A protein surface rich in lysine and arginine poses an awkward problem for a binder. These side chains are long, flexible and well hydrated, so a partner must pay for displacing their water, whether by pairing with their charged tips or by covering their aliphatic stems. The target here, a nucleotidyltransferase from Gammaproteobacteria, presents such a surface across strands, loops and helices, and the binder is an antibody Fv. All the structures and binding effects described come from computation rather than experiment.

Target sequence: MDAKYYFETIKNDLAIGKDRYDIARKIFTSFPDYTAIKYDQHSVEFEIKNEVSNHFHIPFHSIQLCGSAKTGKSLYKHHDFDKTKSDFDLAIISPELYTKYFEVAFKQTQAFKDATTFPRKKKWNKELQRHINVNVKDEFLSYLNIGYFRPDLMPKSKDRTEWFSFFNHLSEKYIQYFSNINAGIYLSQTFFENKQFAALDKSLEFNFED

Starting antibody, numbered sequentially along each chain: VH: EVKLLESGPGLVQPSQTLSLTCTVSGFSFTSYLDSWVRQPPGKGLEWIAAIDDDDDKSYNSALKSRLSINRDTSKSQVFLKMNSLQTEDTAIYFCTRLDMDTNRSYWGPGTMVTVSS VL: DIQMTQSPPSLSASLGDKVTITCQASQDIYEDLAWYQQKPGKAPRQLIRYAEILSLGTPSRFSGSGSGRDFSFSISNVASEDIASYYCLQDYDLDTFGAGTKLEIK

Predicted starting complex, target first:
């Protein structure tokens, strides 16, 4: 199964009016992982997902693969999978884990009133006419509103440190297969599927050459 | 892997304008910040200027009057111009990209610029 | 502009030592500080971001800490491959590097 098959499946299904939730479900939770087939990596990908499952005490099947490792070419960015550059992007679909981490963020920020513990990223400041680091509270909350917890945006906490420590260790162990292993947490399958809609639409902007 | 490659004139004379090009390959795109950083021989690192994917720009305050940073998205290139060169502008010039989502930093190998009569 | 005072300017260590480098910011920069390693003739490489988060590929013997104005970087169990110059970078506002610390093995 090559990357073209994923893109053409999306194109054909959208053209006949299939529900985008069903398309996302087919592509990301029913179709096999591109990298597992292309590189015969089924056992390696099992071991990675199994370590995540055991570490967080979540069901194995709650862990889905996204990005170019799943589809061979990024649906949104149109980048080919490349072992030297491409990540192993996991989606953890777990209400329990979502709630746990949401409560960590809630407590650490005193009900989101104290934004000082959020990480910062560069933003253009019109008044100062330069880039300033600003906290990511509003961005973090906008993802929570759609059922997506981004651990990279969560406020400083013991849980945040342990998250990066675990995924850095995992990334180092499997560096010969993927440049980085990371994950996001989704409240439910519905929220995960909805989050994929922009990528489905963006995939139509790419055309494979014959 | 994002790869960056600097190119420039090597040797330039005082009072001339330096033009540097950074070519970025292997990765796009959204939410990045490209910067120039220089290092005089045997000395430390000095940040010069940055441009993001919306063409918004920041400049080192001490150098701002002599600097211009631009990009060409269709060619994946970033350009630096520095006017009124002086011998203290002799340095290795690095191009960098900051992925603003992951906060990963990617660096080119640098290009040497010598300002001498 | 934010000034970064990095010390010491140079260090000599034996293999297996623990070394510590400090940076002090002229104002509160929260945790917006990174640590970079530059080996001779090479481009800098990010080791640590957000003051304490190891970047991918950074050995666990490297660590960072601090917030506000005072920051530390440590290497436990110094190895020969750690011979390099080390720089802090604040990125809260216009980026500013510390002056650097040259680490040598003796």
């Amino acid at each position: 199964m090559d990357a073209k098959y994923y893109f053409e499946t999306i194109k054909n299904d959208l053209a006949i009016g299939k529900d985008r939730y069903d398309i996302a479900r087919k592509i990301f939770t029913s179709f096999p992982d591109y990298t597992a087939i292309k590189y015969d990596q089924h056992s390696v990908e099992f071991e990675i997902k199994n370590e995540v499952s055991n570490h967080f005490h979540i069901p194995f099947h709650s862990i889905q693969l996204c990005g170019s490792a799943k589809t061979g070419k990024s649906l949104y960015k149109h980048h080919d999978f490349d072992k030297t550059k491409s990540d192993f992007d996991l989606a953890i679909i777990s209400p329990e884990l979502y709630t746990k981490y949401f409560e960590v963020a809630f407590k650490q920020t005193q009900a989101f009133k104290d934004a000082t513990t959020f990480p910062r990223k560069k933003k253009w400041n019109k008044e100062l006419q330069r880039h300033i680091n600003v906290n990511v509270k509003d961005e973090f909350l906008s993802y929570l509103n759609i059922g997506y917890f981004r651990p990279d945006l969560m406020p400083k906490s013991k849980d945040r440190t342990e998250w990066f420590s675990f995924f850095n260790h995992l990334s180092e162990k499997y560096i010969q297969y993927f440049s980085n292993i990371n994950a996001g947490i989704y409240l439910s399958q519905t929220f995960f599927e909805n989050k994929q809609f922009a990528a489905l639409d963006k995939s139509l902007e790419f055309n494979f050459e014959d | 892997e994002v790869k960056l490659l600097e190119s420039g004139p090597g040797l330039v004379q005082p009072s001339q304008t330096l033009s540097l090009t950074c070519t970025v390959s292997g990765f796009s795109f959204t939410s990045y910040l490209d910067s120039w950083v220089r290092q005089p021989p045997g000395k430390g690192l000095e940040w010069i200027a940055a441009i993001d994917d919306d063409d918004d720009k920041s400049y080192n305050s001490a150098l701002k009057s002599r600097l211009s940073i631009n990009r060409d998205t269709s060619k994946s290139q970033v350009f630096l111009k520095m006017n009124s060169l002086q011998t203290e502008d002799t340095a290795i010039y690095f191009c960098t990209r900051l992925d603003m989502d992951t906060n990963r930093s990617y660096w080119g190998p640098g290009t040497m610029v010598t300002v001498s009569s | 502009d934010i000034q970064m005072t990095q010390s010491p300017p140079s260090l000599s260590a034996s293999l297996g030592d623990k070394v510590t480098i400090t940076c002090q910011a002229s104002q509160d920069i929260y945790e917006d500080l990174a640590w970079y390693q530059q080996k001779p003739g090479k481009a800098p490489r990010q080791l640590i971001r957000y003051a304490e988060i190891l970047s991918l590929g950074t050995p666990s013997r490297f660590s960072g800490s601090g917030s506000g104005r005072d920051f530390s970087f440590s290497i436990s169990n110094v190895a020969s491959e750690d011979i390099a110059s080390y720089y802090c970078l604040q990125d809260y506002d216009l980026d500013t590097f510390g002056a650097g610390t040259k680490l040598e093995i003796k």

The starting design serves as the running best until a variant overtakes it.

The first variant combines light-chain Y30->D + D93->L. Y30, in CDR-L1, rests against target R120, while D93, in CDR-L3, forms a salt bridge with target R130 and touches I132. The variant comes out behind in the prediction. The antibody shifts, D30 pairs with R120, and L93 keeps only nonpolar contact with R130. The new salt bridge apparently does not make up for what is lost, though either swap could be responsible.

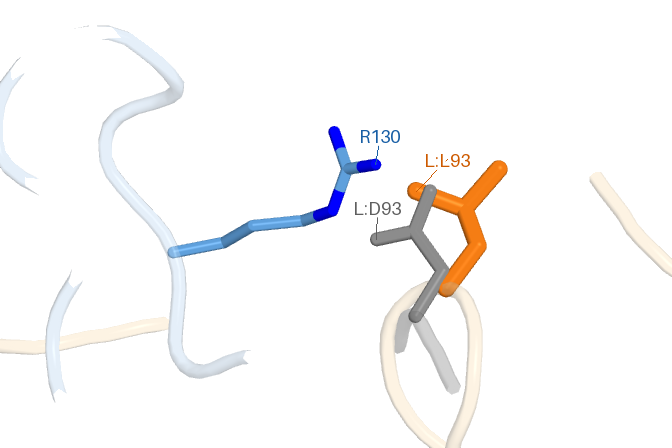
Light-chain D93->L beside target R130, with the old side chain gray, the new one orange and the target's residues blue. The close-ups each come from a single predicted structure, whose polar contacts are dashed; some don't hold up in repeat predictions, and the text doesn't count them.

In heavy-chain S28->N + S58->L + D101->S, S28 has no steady contact, S58 (CDR-H2) touches target R130 and hydrogen-bonds to the backbone and side chain of H131, and D101 (CDR-H3) pairs with target K121. Together the swaps are predicted to impair binding severely. No reliable pose emerges, plausibly because both a hydroxyl and a charge that the target engages are gone.

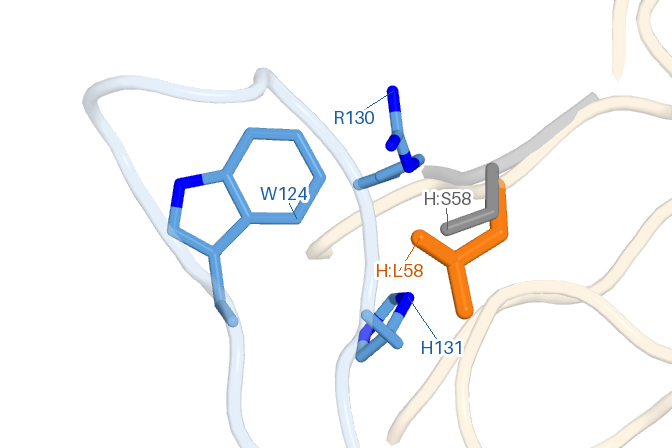
Heavy-chain S58->L near target W124, R130 and H131.

Light-chain Y50->L + I53->Q + L54->P alters CDR-L2, where only Y50 of the three engages the target, lying against R120 and hydrogen-bonding to its backbone. Predicted binding is essentially unchanged. L50 and P54 make no lasting contact and Q53 only grazes target K156, suggesting that the tyrosine is dispensable in this setting.

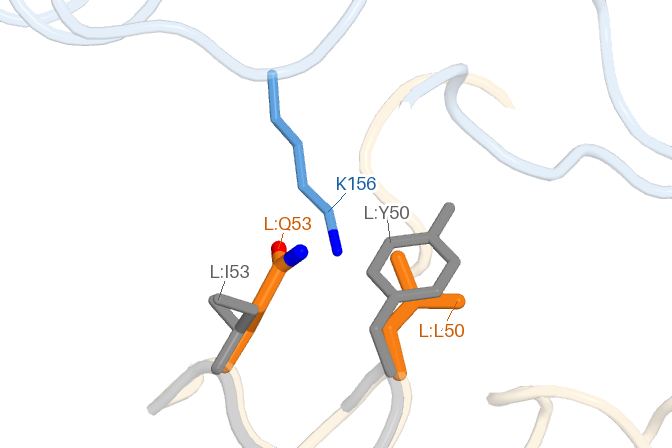
Light-chain Y50->L + I53->Q with target K156.

Heavy-chain S58->K + R104->Y, with light-chain I53->S, replaces the serine bonded to target H131 and two residues without steady contacts. This variant falls far behind in the prediction. K58 merely brushes H131, the pose moves, and light-chain Y30 and D32 lose their hold on target R120. A long cation probably suits this basic patch poorly, although its effect is not isolated.

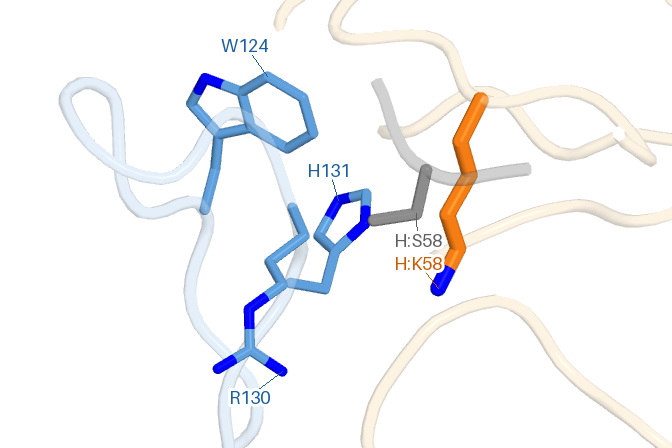
Heavy-chain S58->K near target W124, R130 and H131.

Heavy-chain D52->Y is joined by light-chain L54->F + D95->L. D52 (CDR-H2) hydrogen-bonds to target H131, D95 (CDR-L3) forms a salt bridge with target K122, and L54 is out of contact. The predicted impairment is large, and the complex cannot be placed with confidence. Exchanging two engaged carboxylates for bulkier, neutral groups is the likely cause.

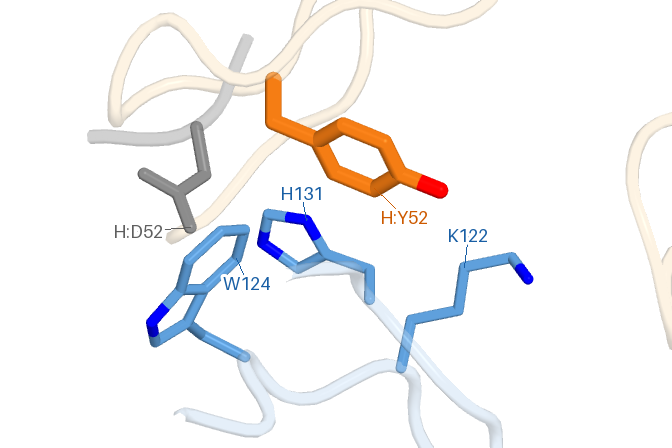
Heavy-chain D52->Y near target K122, W124 and H131.

Heavy-chain L33->V + D56->T changes a CDR-H1 leucine touching target K122 and H131 and a CDR-H2 aspartate lying against target W124. The pair comes out far behind in the prediction, with no dependable pose. Valine may be too short to fill the leucine's place, and both replacements branch close to the backbone, which could strain the loops.

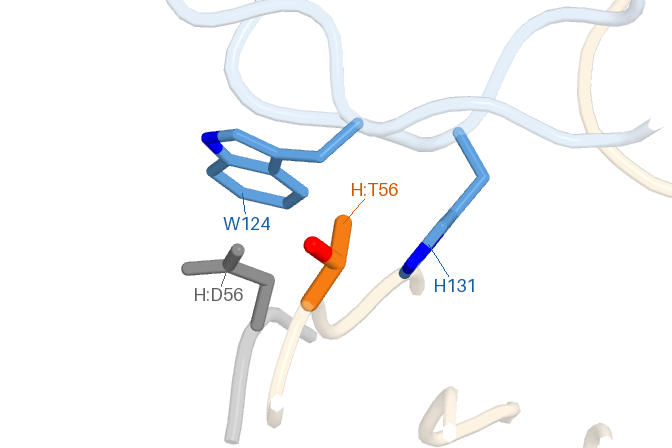
Heavy-chain D56->T near target W124 and H131.

The next variant carries heavy-chain D56->A + L98->I and light-chain Y50->F. D56 meets target W124, L98 grazes K122, and Y50 donates its hydrogen bond to the R120 backbone. The prediction is level with the running best. A56 still touches W124 and F50 still covers R120, while I98 loses contact. Neither the carboxylate at 56 nor the hydroxyl at 50 appears necessary.

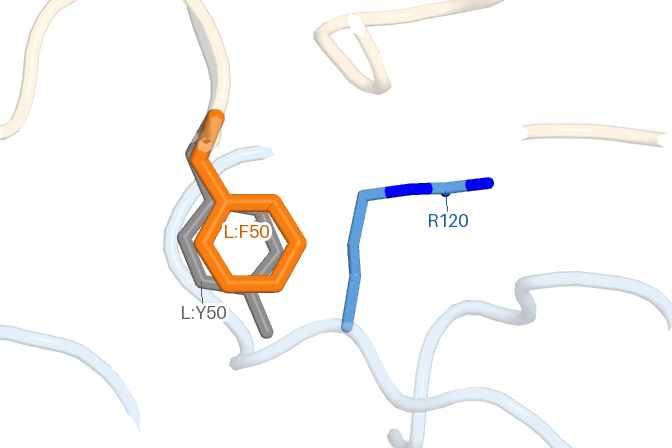
Light-chain Y50->F beside target R120.

Heavy-chain S28->N + D56->T pairs a swap at a non-contacting CDR-H1 serine with one at the aspartate beside target W124. It is predicted to impair binding greatly, and no trustworthy pose results. Both variants carrying T56 fare badly whereas alanine is tolerated, which points to threonine's branched shape. However, N28 also appears only in badly impaired variants and cannot be cleared.

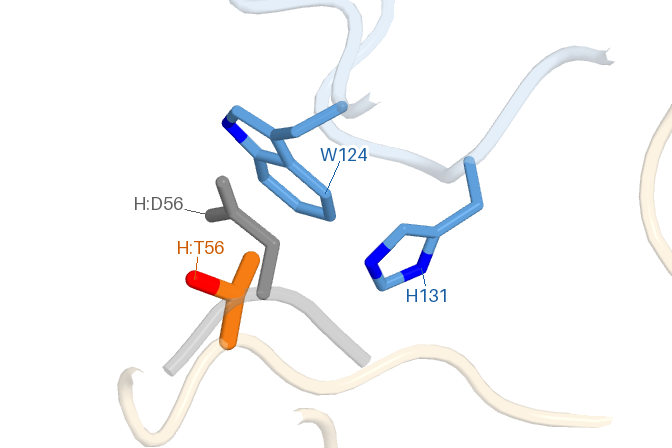
Heavy-chain D56->T with target W124 and H131.

Heavy-chain D53->Y + D56->N removes two CDR-H2 charges, the first without a steady partner and the second against target W124. This variant comes out far ahead in the prediction and becomes the running best. N56 keeps the W124 contact, and Y53 makes none. Elsewhere, light-chain Y30 gains target T116 and light-chain E31 and E52 reach K156, while heavy-chain F29 leaves H79. Shedding unpaired charge may ease desolvation, but the local contacts do not explain the gain or assign it to either swap.

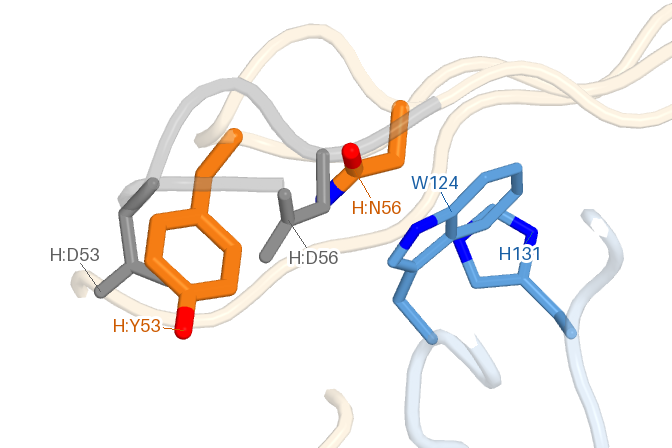
Heavy-chain D56->N + D53->Y near target W124 and H131.

On this new background come heavy-chain S31->K and light-chain S55->T + Y92->L. S31 has no steady contact, S55 grazes target N168, and Y92 leans on target R120 while bonding backbone to backbone with N133. The combination is predicted to improve binding, and all three swaps are carried forward. L92 gives up R120 but keeps the backbone bond, and K31 and T55 add no contacts. Light-chain L56 now settles against target S171 and E172, while light-chain E52 loses a salt bridge with R160. A better seating of CDR-L2 on the target helix may account for the gain.

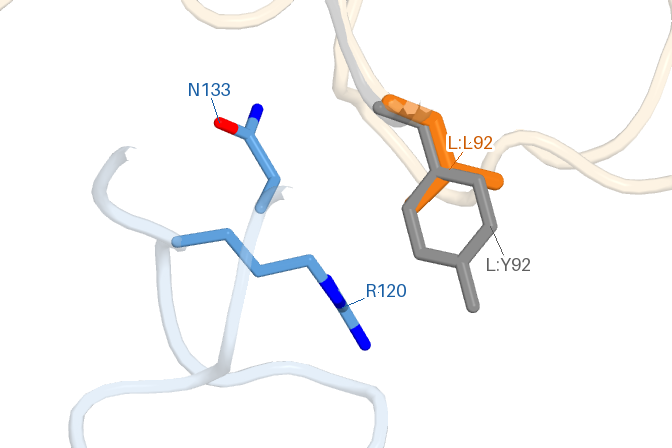
Light-chain Y92->L near target R120 and N133.

Light-chain Y30->F + R49->L involves the ring against target T116 and R120 and a framework arginine that skims target F164. The prediction shows no appreciable change, so the running best stands. F30 keeps the tyrosine's contacts and L49 makes none, implying that the ring at 30 serves without its hydroxyl.

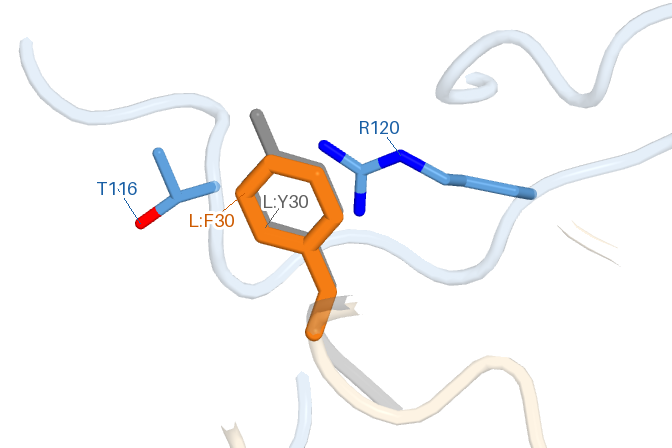
Light-chain Y30->F beside target T116 and R120.

In light-chain Y50->V + D95->E, the tyrosine now touches target P119 and bonds to the R120 backbone, and the aspartate pairs with target K122. The variant ends up far behind in the prediction. Neither new residue holds a contact, and light-chain I53 comes away from target T161 and F164. Since leucine was tolerated at 50, albeit on the earlier background, suspicion leans toward glutamate, whose extra methylene may misplace the charge.

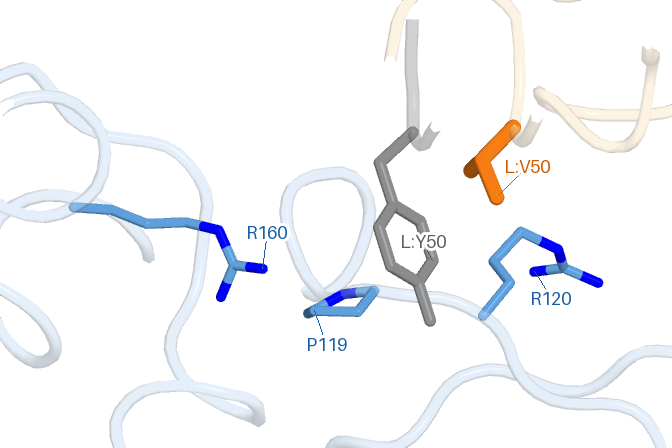
Light-chain Y50->V near target P119, R120 and R160.

Light-chain L92->W + D93->S changes the CDR-L3 neighbours that supply the backbone bond to target N133 and the salt bridge to R130. Binding is predicted to suffer heavily. W92 only skims target R120, I132 and N133, without the backbone bond, and S93 offers R130 a neutral hydrogen bond. The indole may push the loop off the strand just as its ionic support disappears.

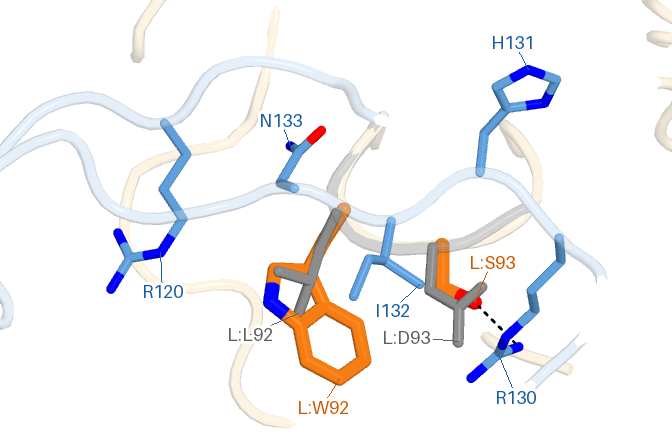
Light-chain L92->W + D93->S with target R120, R130, H131, I132 and N133.

Heavy-chain D52->K accompanies light-chain Y30->N + I53->N. D52 bonds to target H131, Y30 covers T116 and R120, and I53 lies against T161 and F164. The set comes out far behind in the prediction and yields no credible pose. Reversing a charge near target lysines while stripping away nonpolar surface offers several possible causes.

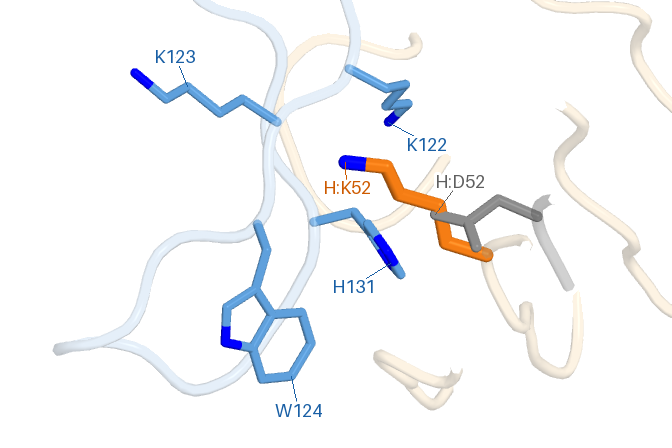
Heavy-chain D52->K near target K122, K123, W124 and H131.

Heavy-chain K57->Y with light-chain E31->D replaces a lysine loosely touching target W124 and Q129 to H131, and a glutamate paired with target K156. The two designs are about even in the prediction, and the swaps are not kept. Y57 remains peripheral and D31 preserves the salt bridge, perhaps because the flexible K156 can reach either acid.

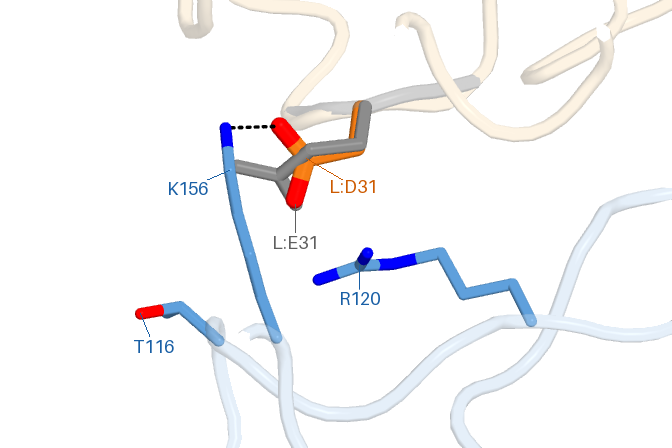
Light-chain E31->D with target T116, R120 and K156.

The best design overall therefore carries heavy-chain S31->K + D53->Y + D56->N and light-chain S55->T + Y92->L. It has a confidently modelled interface and is predicted to bind far better than the start.

Final sequence: VH: EVKLLESGPGLVQPSQTLSLTCTVSGFSFTKYLDSWVRQPPGKGLEWIAAIDYDDNKSYNSALKSRLSINRDTSKSQVFLKMNSLQTEDTAIYFCTRLDMDTNRSYWGPGTMVTVSS VL: DIQMTQSPPSLSASLGDKVTITCQASQDIYEDLAWYQQKPGKAPRQLIRYAEILTLGTPSRFSGSGSGRDFSFSISNVASEDIASYYCLQDLDLDTFGAGTKLEIK

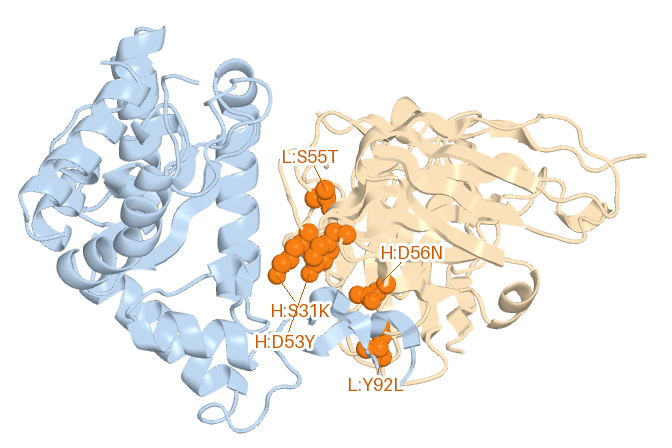
The whole final complex, with the target pale blue, the binder pale orange and side chains that differ from the start as orange spheres.

For this target, the predictions favor acids placed against particular basic residues: light-chain D32 at R120, D93 at R130 and D95 at K122, heavy-chain D101 at K121, and either acid at light-chain 31 for K156. Target H131 is best met by the small polar heavy-chain D52 and S58, with L33 alongside. Beside target W124, they favor a compact, unbranched residue at heavy-chain 56, with asparagine in the best design, accompanied by tyrosine at 53.

On the light chain, they favor an aromatic ring at 30 over target T116 and R120, a leucine at 92 that preserves backbone pairing with N133, and the nonpolar I53 and L56 against the target's helical surface. Position 50 is more forgiving, accepting phenylalanine or leucine on the starting background. The changes to avoid are threonine at heavy-chain 56, lysine or bulky groups at heavy-chain 52 and 58, tryptophan at light-chain 92, and loss or lengthening of the paired CDR-L3 aspartates. Because every swap was made in combination, these preferences remain inferences from the predicted pattern.